Side-chain replacements in a nanobody against a Chamaesiphon transcriptional regulator

The target was a helix-turn-helix transcriptional regulator from an unclassified Chamaesiphon.

Target sequence, possibly a single domain: MNELIRRRGFRLSAVASAIDVDRQTISRWTDNAPIGKLIKLSRFTGIPILEVISCFDTEDESASTTAEIQSRGNS

Starting nanobody, numbered sequentially like the target: EVQLQASGGGLVQAGGSLRLSCAASGRFFVILSSAWFRQAPGKEREFVTAIRWFDGSTSYTDSVKGRFTISRDNAKNTVYLEMNSLKPEDTAVYYCATKALELDLSTGVLTKSDYWGQGTQVTVSS

Co-folded model of the target and the binder:
């Protein structure tokens, strides 16, 4: 999530303020998040909601469905 | 709750082709990624291939590269496995797995979970 926000030219602090969360709250969205905050983030940044949601697939993931790329290199 | 239904298995001669499907059903969910695993009798379940739904990026285990193709249809919440040049060693029960976000309407929270379909038998005769 944080990398996506920065890559699209936004400061994490500005996004956090716009959606009424602490900056660290966004960093903790790995396994769950409130949909209302994700929609506000999408609307504020102009990032499509499906792209925002895709961040849940890439963060520190070792689950069986996508883990083969990471686990094959490390485990 | 999200449910996966795998289909398209069967008996085929070596060198033949099959197309497996895995349809996800449920309410208020979004698929993040999907994968195919297989398990031959007396062996451990092994990874075959995966696809990320957002960008369509794929990965394959070495033994199936160039013969198998994973794809998805976003509108149908369905992942496919096209298997060509099938060999007897491809004989297994094939399982689809999906990582998805499911919305809990009572809390308004999206939660990431892994879901598994029931297997479909693929048998390749020599």

Every structure and outcome described here was computed, and none was measured.

1. The first trial combined L101N and D114E in the nanobody's CDR3, and predicted affinity was far lower than for the starting design, which remained the incumbent. L101 had rested against target I53 and F56, whereas D114 had no stable contact. The variant could not be placed with confidence. A polar amide probably suited that hydrophobic patch poorly, although the two replacements were not tested separately.

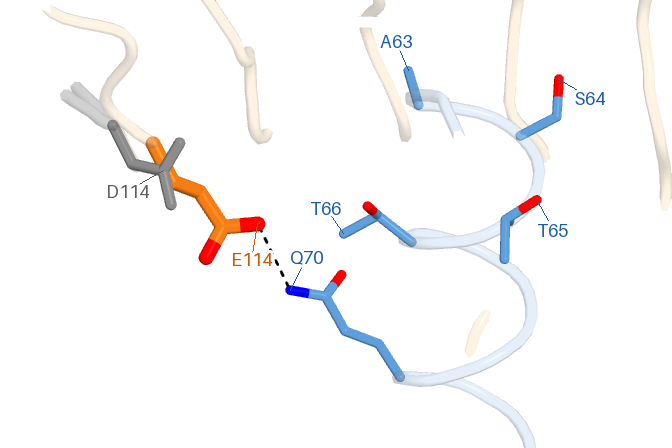
D114E near target T65, T66 and Q70, with the old side chain in gray, the new one in orange and target residues in blue. Each close-up shows one of several predicted models, with close polar atoms joined by dashes; the text goes by what most predictions agree on, which may be fewer bonds.

2. The CDR3 replacements K99R and L103R were predicted to impair binding and were dropped. K99 had formed a salt bridge with target E61, and L103 had lain against target I35. No reliable pose emerged. Arginine preserved the charge at 99 but introduced one at 103, beside a hydrocarbon side chain, making the latter the likelier liability.

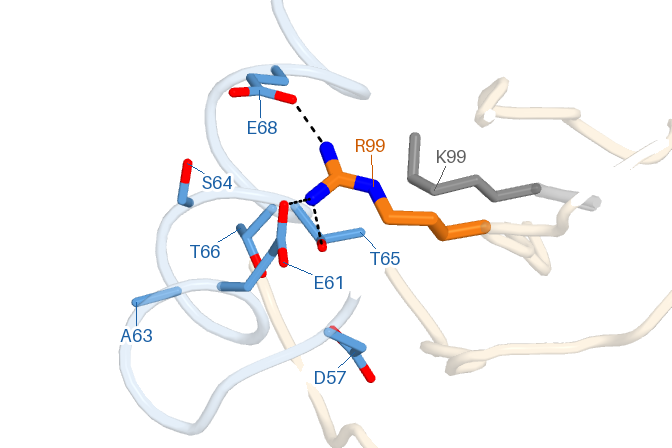
K99R with target D57, E61 and neighbouring residues.

3. Pairing F54H in CDR2 with L103F produced a large predicted loss. Binder F54 had covered L50, E51 and S54 on a target helix. Histidine offered a smaller, more polar ring there, while phenylalanine added bulk where leucine had met target I35. Either could have disturbed the fit, but the pose was too uncertain to show how.

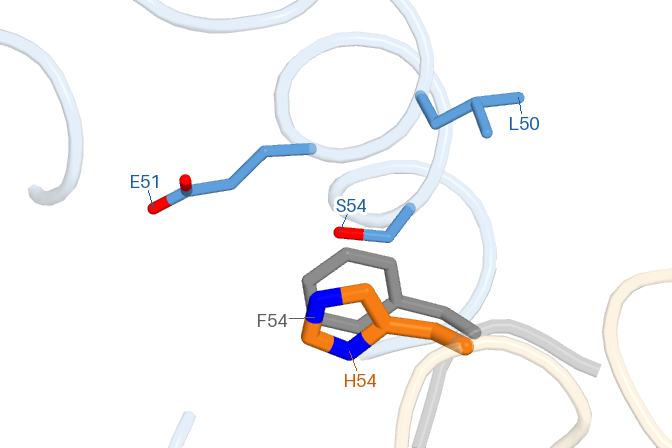
F54H beside target L50, E51 and S54.

4. With F54I and L103I, the nanobody underperformed the incumbent in silico. Binder I54 still reached target L50 and S54 but no longer E51, and binder I103 lost steady contact with target I35. Both sites stayed hydrophobic, so shape seemed to matter: isoleucine lacks the broad face of a ring and branches closer to the backbone than leucine.

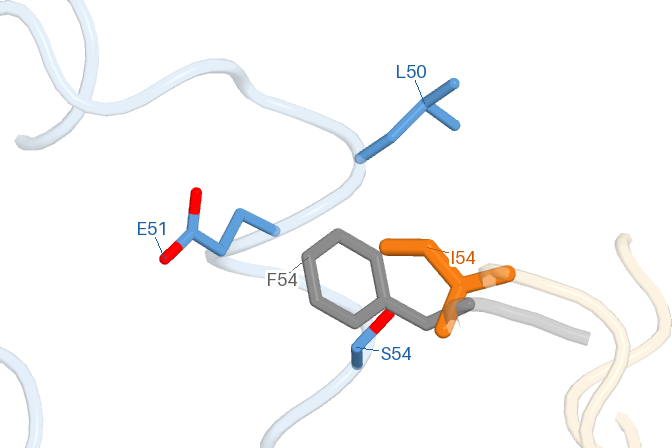
F54I beside target L50, E51 and S54.

5. L103I, this time with A97S in CDR3, again gave a poorer predicted binder. Position 97 made no steady contact as either residue. Binder I103 once more failed to hold target I35, the pose shifted, and binder V109 came away from target N32. The recurring loss of the I35 contact suggested that leucine fitted better, though isoleucine was never tried alone.

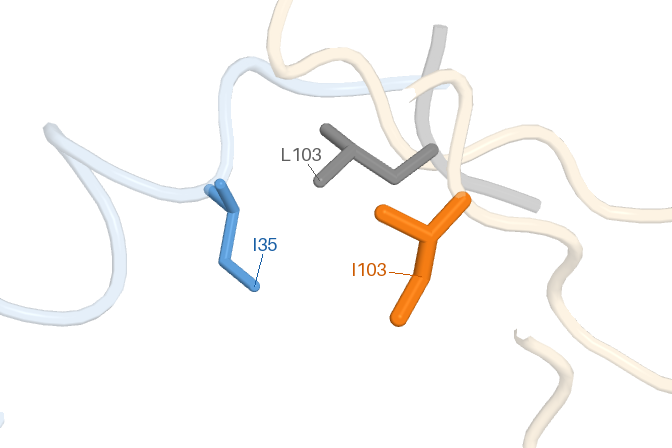
L103I next to target I35.

6. Predicted affinity was much lower after S59I in CDR2 was combined with L101I and G108P in CDR3, and the starting design was retained. Binder S59 had made no lasting contact, L101 had met target I53 and F56, and G108 had shared a backbone hydrogen bond with target I35. Proline lacks an amide hydrogen and restricts the backbone, so it may have disrupted that pairing. Without a trustworthy pose, the cause remained open.

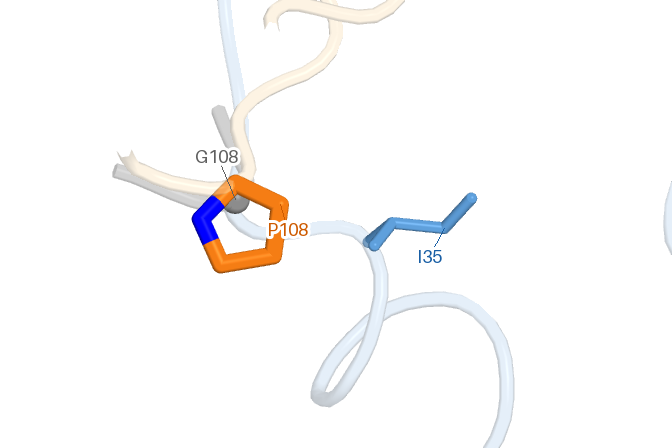
G108P next to target I35.

7. L32I in CDR1 and K112S in CDR3 together brought a predicted loss. Binder I32 kept leucine's contacts with target I53, F56 and D57 and added S54, while binder K99 newly touched D57. Binder K112, however, had formed salt bridges with target D31 and E61, lain along D31 and F56, and hydrogen-bonded to the backbones of T30, D31 and F56. Serine retained only hydrogen bonds to the D31 backbone. Losing a long, positive side chain at this acidic site plausibly outweighed the added contacts.

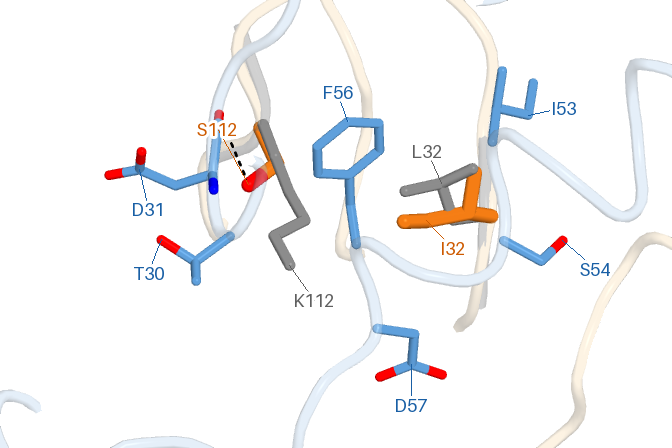
K112S and L32I with target T30, D31, I53, S54, F56 and D57, the old binder laid onto the new pose.

8. L32K with L110F in CDR3 was predicted to impair binding severely, and no dependable pose was found. Binder L32 had lain against target I53, F56 and D57, and L110 had touched target I35 while bonding backbone to backbone with A33. Despite the nearby aspartate, lysine may have been too polar for the first site, or phenylalanine too bulky for the second.

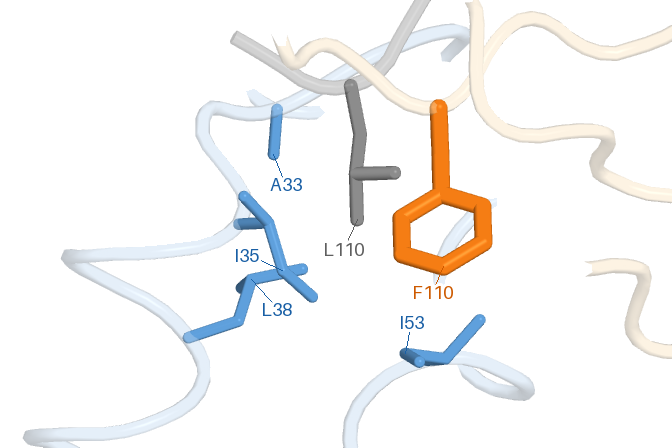
L110F among target A33, I35, L38 and I53.

9. The variant carrying L32V and the CDR2 replacement R52K was a poorer predicted binder than the incumbent. The shorter valine touched only target D57, giving up I53 and F56. Binder R52 had formed a salt bridge with D57, whereas lysine merely rested against target E59. Two conservative replacements thus each removed an interaction, apparently through altered reach or geometry.

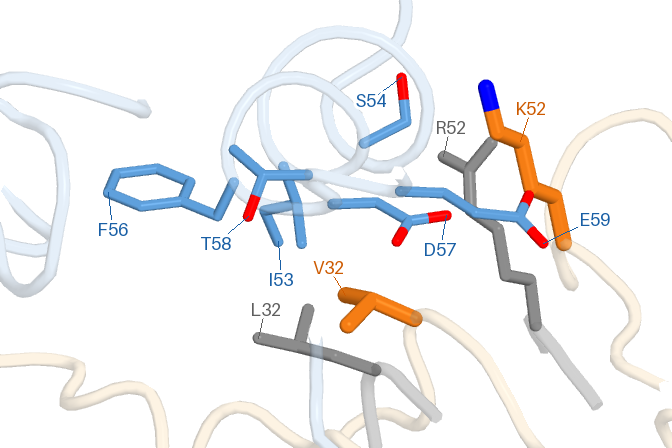
R52K and L32V with target I53, F56, D57 and E59.

10. L103M and K112H underperformed by a wide margin in silico, leaving the incumbent unchanged and the pose unresolved. Histidine is shorter than lysine and mostly neutral, so it was unlikely to reproduce the salt bridges to target D31 and E61. Methionine's effect beside target I35 could not be separated from this.

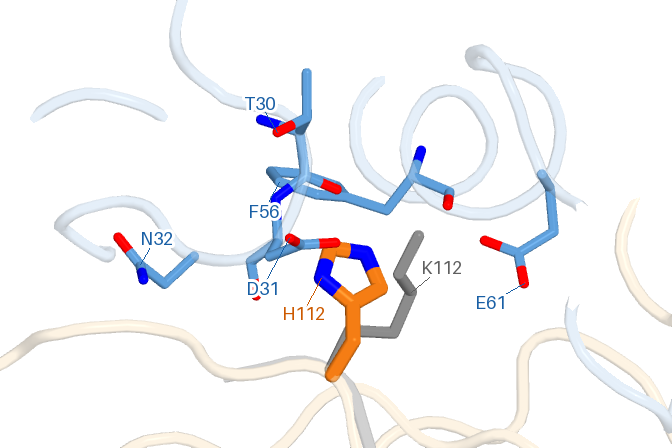
K112H near target T30, D31, F56 and E61, the variant laid onto the earlier design's pose.

11. S34T in CDR1 with L110V left predicted affinity essentially unchanged, and neither was adopted. Binder position 34 had no steady contact before or after. Valine at 110 preserved both the backbone hydrogen bond to target A33 and the contact with target I35, suggesting that a smaller aliphatic residue sufficed there.

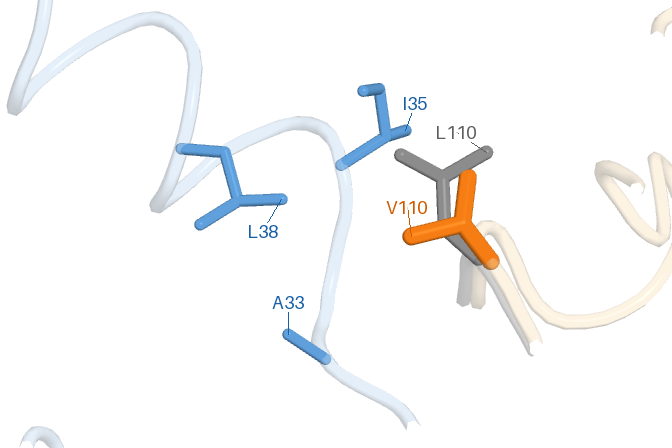
L110V with target A33, I35 and L38.

12. F54Y and G108L yielded a predicted gain, and this variant became the incumbent. Tyrosine covered target L50, E51 and S54 as phenylalanine had, and leucine kept the backbone hydrogen bond to target I35. These unchanged contacts did not explain the gain. A hydroxyl might suit the polar edge of that helix patch, and replacing glycine might stiffen CDR3, but neither effect was isolated.

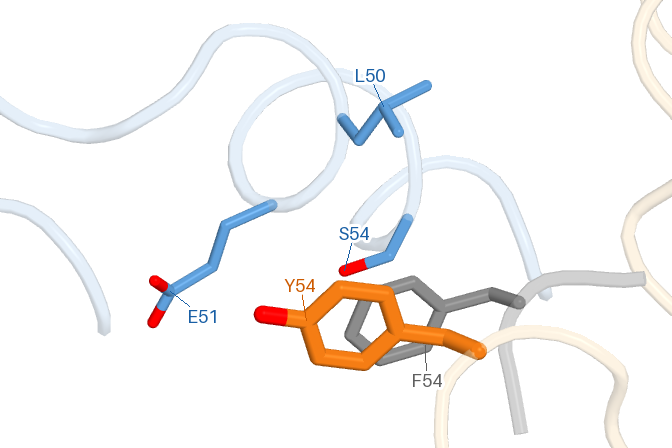
F54Y beside target L50, E51 and S54.

13. Introducing L32H and L101F made for a far poorer predicted binder, and both were discarded. In the incumbent, binder L32 touched target F56 and D57, and L101 touched I53 and F56. Two rigid rings converging on F56 may have crowded one another, although the model gave no credible pose to confirm it.

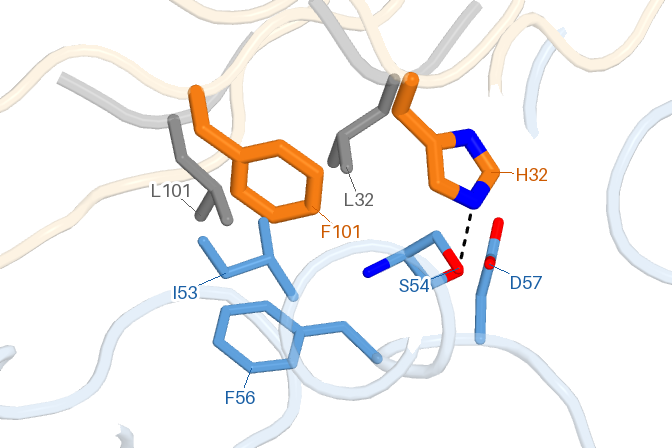
L32H and L101F around target I53, S54, F56 and D57.

14. L101M with D114F outperformed the incumbent in silico and replaced it. Methionine maintained contact with target I53 and F56, perhaps because its flexible, unbranched chain could adapt to them. Position 114 exchanged a salt bridge with target R72, present in the incumbent, for hydrophobic contact with target I69. Elsewhere, binder K99 gained a salt bridge to target D57 and binder L110 lost target I35. The gain could not be assigned to either replacement alone.

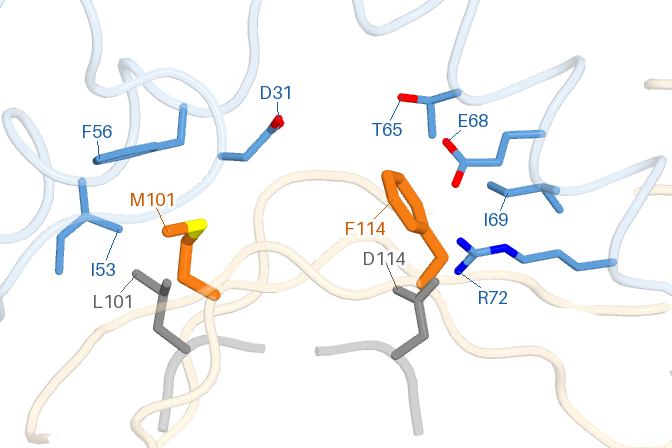
L101M and D114F with target I53, F56, I69 and R72.

15. S33H in CDR1, K112R and the reversion F114D were together predicted to improve binding, and all were carried forward. Binder S33 had only grazed target D57, whereas histidine both lay against it and hydrogen-bonded to it. Arginine kept lysine's hydrogen bonds to the backbones of target T30, D31 and F56 and still rested on D31, but lost the D31 salt bridge and the packing against F56. Binder D114 had no steady partner, so the contact with target I69 disappeared. As the pose shifted, binder L110 regained target I35 and binder K99 lost its bridge to D57. The closer engagement of D57 by H33 was a plausible, unproven source of the gain.

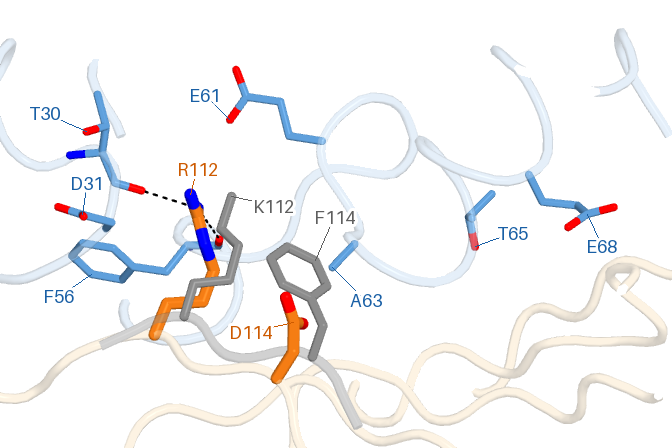
K112R and F114D with target T30, D31, F56, E61 and T65.

16. L32P with L103M caused a large predicted loss and was rejected. The binder's two leucines had contacted target I53, F56 and D57, and target I35, respectively, and the variant had no convincing pose. Proline may have distorted CDR1 while shrinking its hydrophobic surface, though methionine at 103 had also featured in the loss of trial 10.

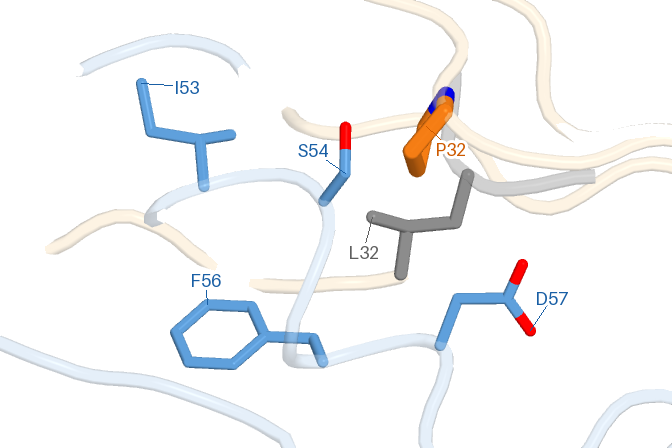
L32P near target I53, S54, F56 and D57.

The best design overall came from trial 15 and carried S33H, F54Y, L101M, G108L and K112R. It was a far better predicted binder than the start, with a confidently modelled interface in which binder Y54 also hydrogen-bonded to target E51.

Final sequence: EVQLQASGGGLVQAGGSLRLSCAASGRFFVILHSAWFRQAPGKEREFVTAIRWYDGSTSYTDSVKGRFTISRDNAKNTVYLEMNSLKPEDTAVYYCATKAMELDLSTLVLTRSDYWGQGTQVTVSS

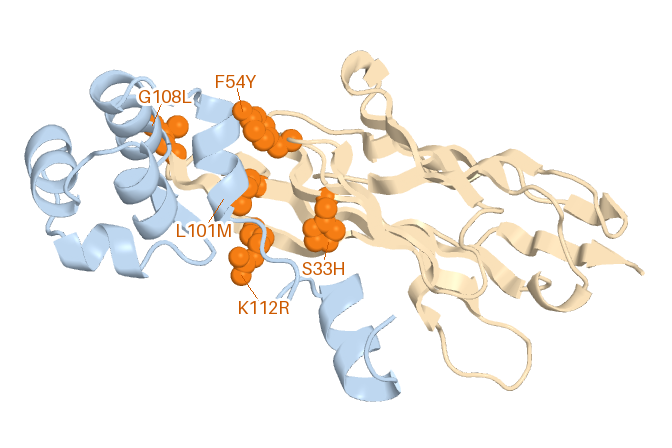
The final complex, with the target in pale blue, the binder in pale orange and side chains differing from the start as orange spheres.

Overall, the predictions favored hydrophobic cover for target I53 and F56, supplied by leucine at binder position 32 and methionine or leucine at 101, with binder V30 also meeting I53. They favored phenylalanine or tyrosine at 54 against target L50, E51 and S54, and leucine at 103 against I35. Binder positions 108, 110 and 112 paired through their backbones with target I35, A33 and D31. Leucine was accommodated at 108, and leucine or valine at 110. Position 112 appeared to need a long, basic side chain able to reach the target backbone at T30 and F56, while histidine at 33 suited target D57.

The predictions disfavored variants with charged or polar residues at the hydrophobic sites, added rings at 32, 101, 103 or 110, proline at 32 or 108, or shorter side chains at 112. Even isoleucine or valine in place of leucine at 32, or isoleucine at 101 or 103, appeared only in poorer predicted binders. Because every trial combined replacements, these preferences remained inferences.